The target was a leucine-rich repeat domain from a disease resistance R13L4/SHOC-2-like protein of Pentapetalae.

Target sequence: MTGSLSPSLCKLDKLTTLIVADWKDISGEIPACVTSLPDLRILELIGNKITGQIPENIGQLSKLTVLNLADNKICGSIPASIVNLGKLKHLELSNNQLTGEIPSDIGKLGMDLSHNHLCGPIPNGSPFDHLEASSFSNNDCLCGSPLRTC

Its binding site comprised an exposed strand edge near the N-terminus, together with the neighbouring loops, short helix and strands. The starting design was a 70-residue minibinder.

Starting sequence: MRIYFAFDPETEQFRFFLSPNPETLAEIIEEVEEYEGEISLDAEAIEKLDPETRKKALKRYNEAMEALGL

Computed backbone of the complex, before any changes:
Amino acid sequence: MTGSLSPSLCKLDKLTTLIVADWKDISGEIPACVTSLPDLRILELIGNKITGQIPENIGQLSKLTVLNLADNKICGSIPASIVNLGKLKHLELSNNQLTGEIPSDIGKLGMDLSHNHLCGPIPNGSPFDHLEASSFSNNDCLCGSPLRTC
Amino acid sequence: MRIYFAFDPETEQFRFFLSPNPETLAEIIEEVEEYEGEISLDAEAIEKLDPETRKKALKRYNEAMEALGL
């Protein structure tokens, strides 16, 4: 059985939780209009074949508490707007093809950014200084606490 | 394949979970229900709802399936 993400996802205006885990046949890109879903609190698309970039305006999901896109083929940078997710409790982006630097000022965090192509300094201070090295491991050139100095 | 669908008739909000791995899905469902409360209907339970509530719930279920190309 195969499936794909389509823009009709954005018609689901009463959706609070979408979890598609270990399906392996869900493909396509996350539609940019998903950022307009007014009630979305949990988005988990773990272990699929999702491509493209995290939507630039992901920070518009003002109720989002969990973003888990682990184990996909997602590329590009982590959008700067992710810092606007004021209710975010878990950011799980491991095992993708993400590049660039980690945005500073991300809010409350359980975070796993391991196994990507991220580079540059890990931001200083809370919450980053409370995360384990494993959350940042296996990237291209991340540095700074909890990893080795830059 | 396992599908879990939860529908709140007061708000018409809904949750849609899909996984071929029932153990993974059970863990995810427990986590969501701990955080957001227990509203859980699977696909088997939809047919047992009162007719009006079932119609609303099935509409959302079918829309979610279509949005995923399923």
């Amino acid at each position: 059985m195969t499936g794909s993400l389509s823009p009709s996802l954005c018609k689901l205006d009463k959706l609070t939780t979408l979890i598609v885990a270990d399906w392996k046949d869900i493909s396509g890109e996350i539609p940019a209009c998903v950022t307009s879903l007014p009630d979305l609190r949990i988005l988990e698309l773990i272990g699929n074949k999702i491509t493209g970039q995290i939507p630039e305006n992901i920070g518009q999901l003002s109720k989002l508490t969990v973003l888990n896109l682990a184990d996909n083929k997602i590329c590009g940078s982590i959008p700067a707007s992710i810092v606007n997710l004021g209710k975010l409790k878990h950011l799980e982006l491991s095992n993708n093809q993400l590049t660039g630097e980690i945005p500073s000022d991300i809010g409350k965090l359980g975070m796993d950014l391991s196994h990507n192509h991220l580079c540059g300094p890990i931001p200083n201070g809370s919450p980053f200084d409370h995360l384990e090295a494993s959350s940042f491991s296996n990237n291209d050139c991340l540095c700074g606490s909890p990893l080795r100095t830059c | 394949m396992r599908i879990y669908f939860a529908f709140d008739p007061e708000t018409e909000q809904f949750r849609f979970f899909l996984s071929p791995n029932p153990e993974t899905l059970a863990e995810i469902i427990e986590e969501v229900e701990e955080y957001e409360g227990e509203i859980s209907l699977d696909a088997e339970a939809i047919e047992k709802l009162d007719p009006e509530t079932r119609k609303k719930a099935l509409k959302r279920y079918n829309e979610a399936m279509e949005a995923l190309g399923l």

The binder's second strand paired with the target's backbone from Lys14 to Ala21. Its first helix lay over target Ile19, Arg41 and Ile42, and its third ran past target Leu9 and Asp13. All structures and binding outcomes described here were predicted computationally, not measured. Each variant was built on, and compared with, the best design up to that point, termed the reference.

When the binder carried L70F, its predicted affinity held steady. Leu70, the last residue of the binder, had touched target Met1, and the larger ring also reached Gly3, Trp23 and Ile26. Binder Tyr35 meanwhile met target Val66 and His90. These extra contacts brought no evident benefit, and the starting design remained the reference.

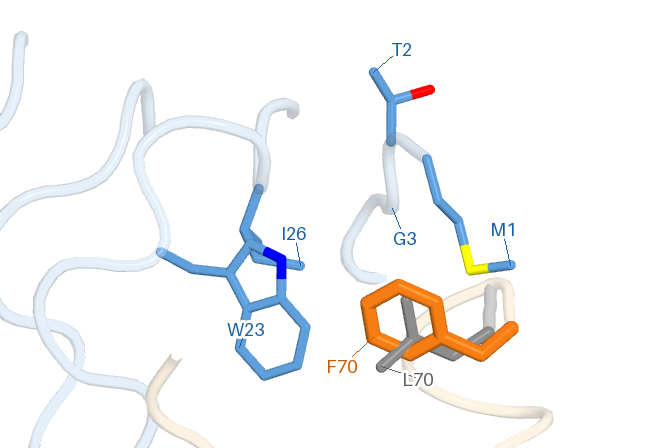
L70F beside target Met1, Gly3, Trp23 and Ile26, with the old side chain in gray, the new one in orange and target residues in blue. Throughout, dashed lines are the polar contacts of just the one model drawn; the text counts only contacts that most of the models share.

When E12S and A67I were applied together, predicted binding went down, and neither was kept. Binder position 12, on the second strand, only grazed target Lys14 with either side chain. In the third helix, Ile67 packed against target Ser8, Leu9 and Leu12 but lost the backbone hydrogen bond from Ala67 to target Ser6. Binder Phe16 and Leu68 also lost packing. The bulkier residue may have displaced the helix, although the two mutations were not tested separately.

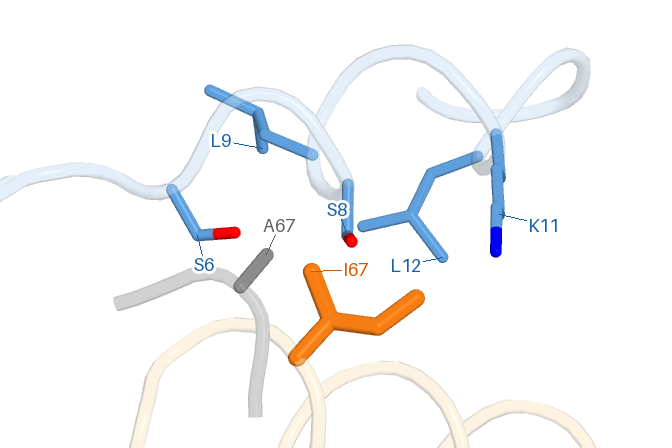
A67I with target Ser6, Ser8, Leu9 and Leu12.

The A64V variant was predicted to bind more strongly, and it became the reference. Ala64, in the binder's third helix, had scarcely reached target Leu12, whereas valine packed against it, as binder Glu63 now did too. Two added methyl groups plausibly covered this hydrophobic side chain better, outweighing contacts lost from binder Arg60 and Leu68.

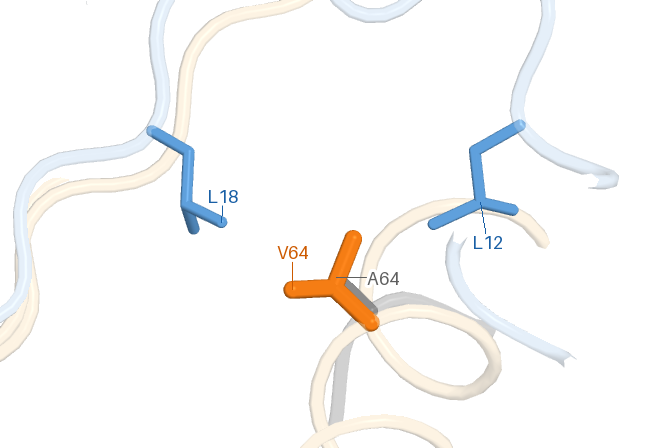
A64V with target Leu12 and Leu18.

With R15E in place, modelled binding stayed level. On the binder's pairing strand, glutamate preserved the packing against target Thr17 and added a hydrogen bond to it. An exposed hydrogen bond competes with water, which may explain the lack of gain. Arg15 was retained.

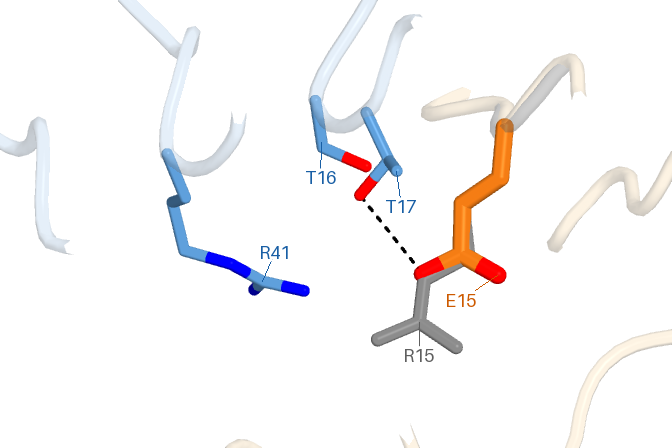
R15E with target Thr16, Thr17 and Arg41.

Next to the reference, the E63W variant was predicted to bind far worse, and it was discarded. Glu63 had rested against target Leu12 from the binder's third helix. With tryptophan the complex could not be modelled reliably, so crowding by the large ring remained only a conjecture.

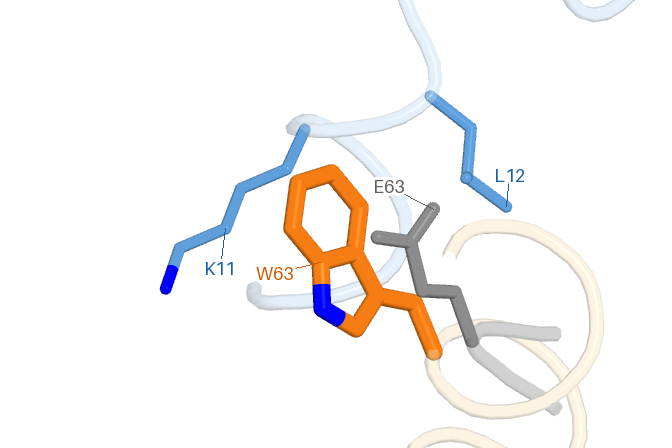
E63W with target Lys11 and Leu12.

When the binder carried V64T and G69A, its computed affinity was essentially unchanged. Threonine, similar in shape to valine, still packed against target Leu12, though binder Glu63 no longer did. Ala69 in the binder's tail touched target Gly3, which glycine had only brushed. The mutations could have been individually neutral or have offset each other, and neither was adopted.

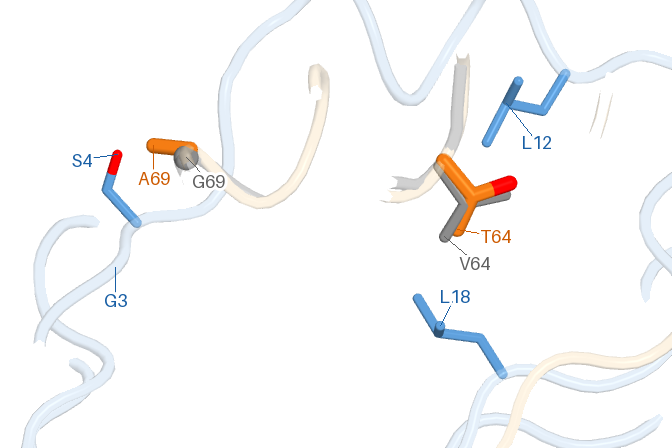
G69A and V64T with target Gly3, Ser4, Leu12 and Leu18.

When F16Y was applied, predicted binding dropped sharply, so Phe16 stayed. Tyrosine kept the strand's backbone hydrogen bonds to target Thr17 and Ile19 and its packing on target Leu18, and only the contact of binder Glu63 with target Leu12 disappeared. The contacts did not account for so large a loss. One possibility was the cost of burying a hydroxyl group without a partner.

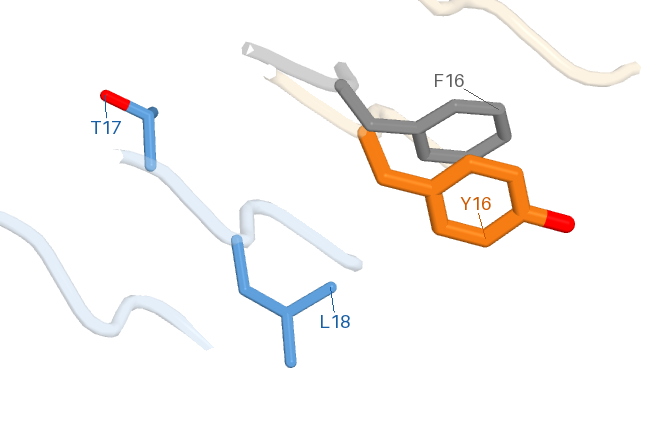
F16Y with target Thr17 and Leu18.

The L70M variant was expected to bind about as strongly as the reference, which was left unchanged. The binder's terminal leucine now made only glancing contacts, while methionine packed against target Met1 and Trp23. As with phenylalanine, added contact at this chain end seemed to count for little.

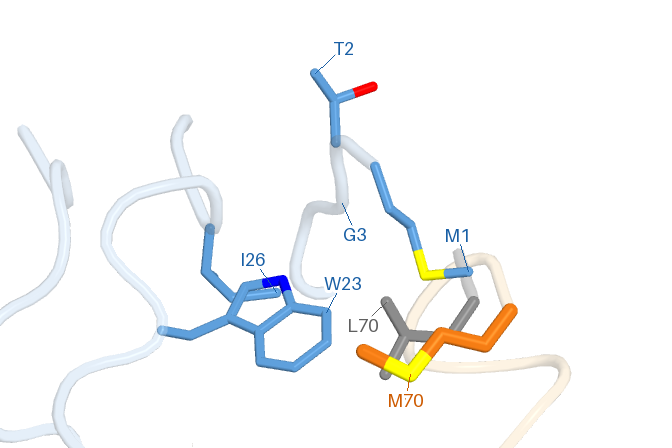
L70M with target Met1, Thr2, Trp23 and Ile26.

With I28K in place, predicted binding rose, and the mutation was carried forward. Ile28, in the binder's first helix, had packed against target Ile19. Lysine preserved that contact, presumably through its aliphatic stem, and added packing and a salt bridge with target Glu44. It thus appeared to suit a spot where hydrophobic surface bordered a negative charge.

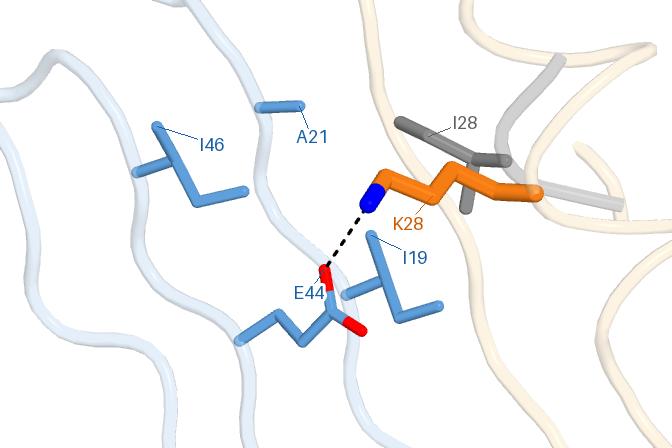
I28K with target Ile19, Ala21, Glu44 and Ile46.

Next to this new reference, the E63Q variant was expected to bind equally well, and it was not retained. Glutamine packed against target Leu12 as glutamate had, and binder Arg60 regained contact with target Lys14. Read alongside the tryptophan result, this suggested that size mattered more than charge at binder position 63.

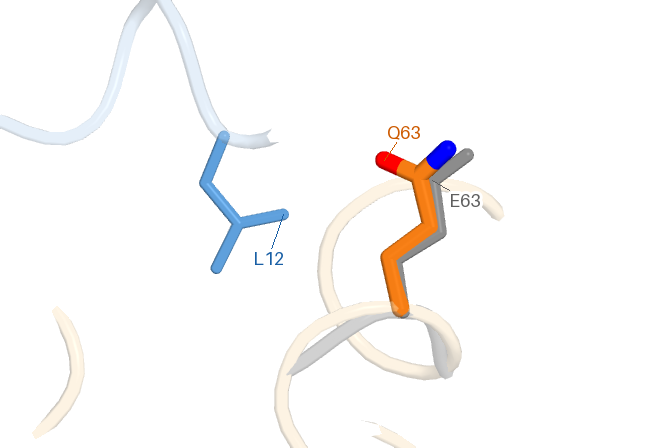
E63Q with target Leu12.

When the binder carried I29V, its predicted affinity again held steady. Neither side chain at this first-helix position made lasting contact with the target. Neighbouring Lys28 lost its packing against target Glu44 without apparent cost, and Ile29 was left in place.

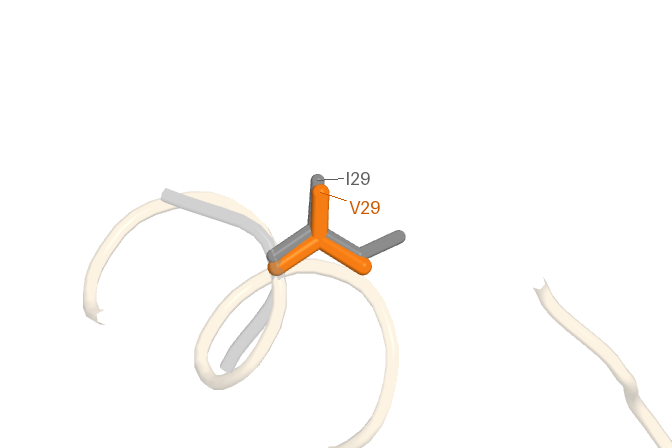
I29V in the binder, with no target residue close enough to be drawn.

When F17V and Y35I were applied together, predicted binding went up, and both entered the reference. On the binder's strand, Val17 kept the contact of Phe17 with target Ile19 but gave up that with Thr17. In the first helix, Ile35 packed against target Ile42 and Thr65, where tyrosine had lacked a consistent partner. Binder Glu36 also gained a hydrogen bond to target Thr16, and binder Leu68 returned to target Val20. The smaller side chains may have let the helix settle closer, but neither could be credited alone.

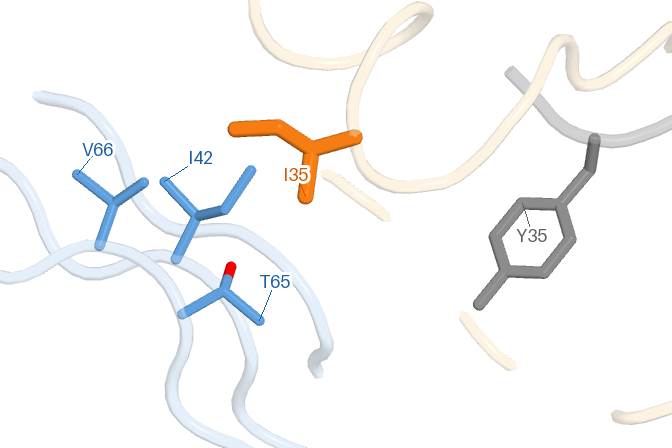
Y35I with target Ile42, Thr65 and Val66, the old binder being laid onto the new pose.

The E36L variant was predicted to bind about as strongly, and it was not taken further. From the binder's first helix, Glu36 had formed hydrogen bonds with target Thr16 and Thr17 and a salt bridge with target Arg41. Leucine kept only the packing against Arg41 and Ile42. The polar interactions may have done little more than repay the cost of removing water from the carboxylate.

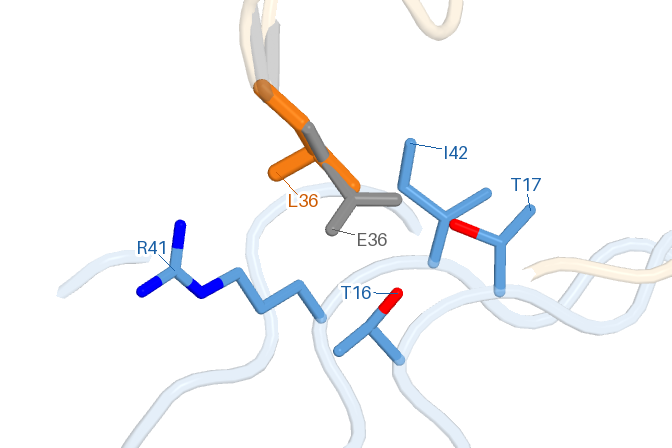
E36L with target Thr16, Thr17, Arg41 and Ile42.

With R2Y in place, computed binding stayed level, and Arg2 was kept. This position on the binder's first strand had no persistent target contact with either residue. Binder Ser19 lost its contacts with target Ala21, and binder Lys28 its packing on target Glu44, with no clear effect.

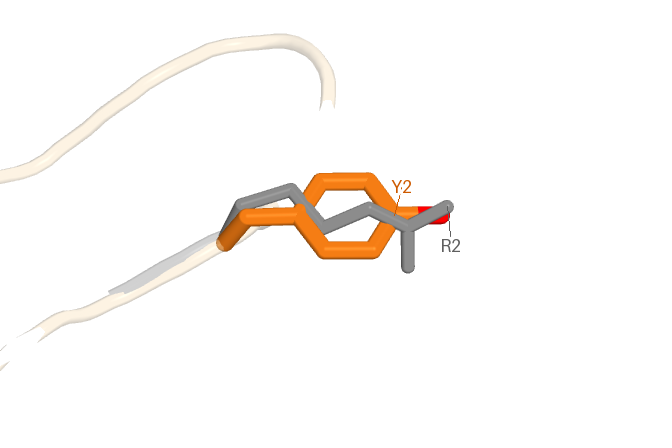
R2Y in the binder, with no target residue close enough to be drawn.

Next to the reference, the Q13R variant was predicted to bind worse, and it was set aside. On the binder's pairing strand, arginine replaced a hydrogen bond to target Asp39 with a salt bridge, but it also came near target Lys63. Binder Val32, Ile35 and Glu36 each lost a contact. Charge repulsion and a disturbed first helix could have outweighed the new ion pair.

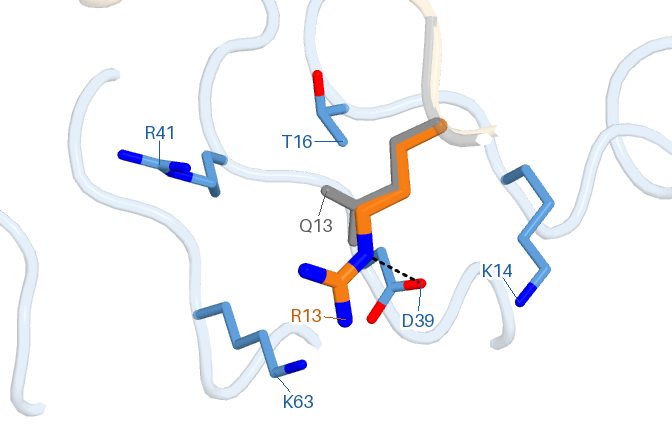
Q13R with target Thr16, Asp39, Arg41 and Lys63.

When the binder carried F14A and L68Q, its predicted affinity fell steeply, and neither mutation was kept. Ala14 preserved the strand's backbone hydrogen bonds but lost the ring's packing against target Leu12, Lys14 and Leu15. In the third helix, Gln68 touched target Met1 and Leu5, losing the leucine's contact with target Val20 and its backbone bond to Ser4. Reduced hydrophobic burial was a likely cause, though the share of each mutation was unresolved.

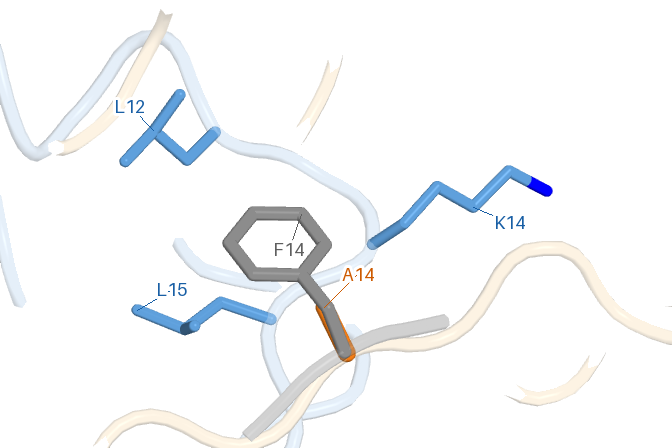
F14A with target Leu12, Lys14 and Leu15.

The best design overall therefore combined A64V, I28K, F17V and Y35I. It was predicted to bind far better than the starting design, and its interface was modelled with confidence.

Final sequence: MRIYFAFDPETEQFRFVLSPNPETLAEKIEEVEEIEGEISLDAEAIEKLDPETRKKALKRYNEVMEALGL

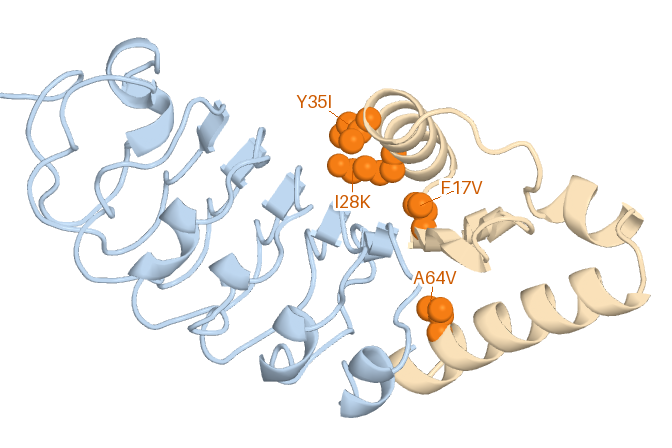
The final complex, with the target in pale blue, the binder in pale orange and the side chains that differ from the start as orange spheres.

Taken together, the predictions favored a binder strand paired with the target's exposed edge, with Phe14, Phe16 and Leu18 covering target Leu12, Leu15, Leu18, Val20 and Trp23. In the binder's third helix they favored a small branched residue at position 64 against target Leu12, alongside the original Ala67 and Leu68. Across the target's strands they favored lysine at binder position 28, spanning target Ile19 and Glu44, and the compact hydrophobic pair of binder Val17 and Ile35 against target Ile19, Ile42 and Thr65.

On the binder, the predictions argued against tyrosine at position 16, tryptophan at 63 and arginine at 13, where neutral glutamine fared better. They also disfavored the combinations of F14A with L68Q and E12S with A67I. The substitutions tried at binder positions 2, 15, 29, 36 and 70 made little predicted difference, even when they added contacts.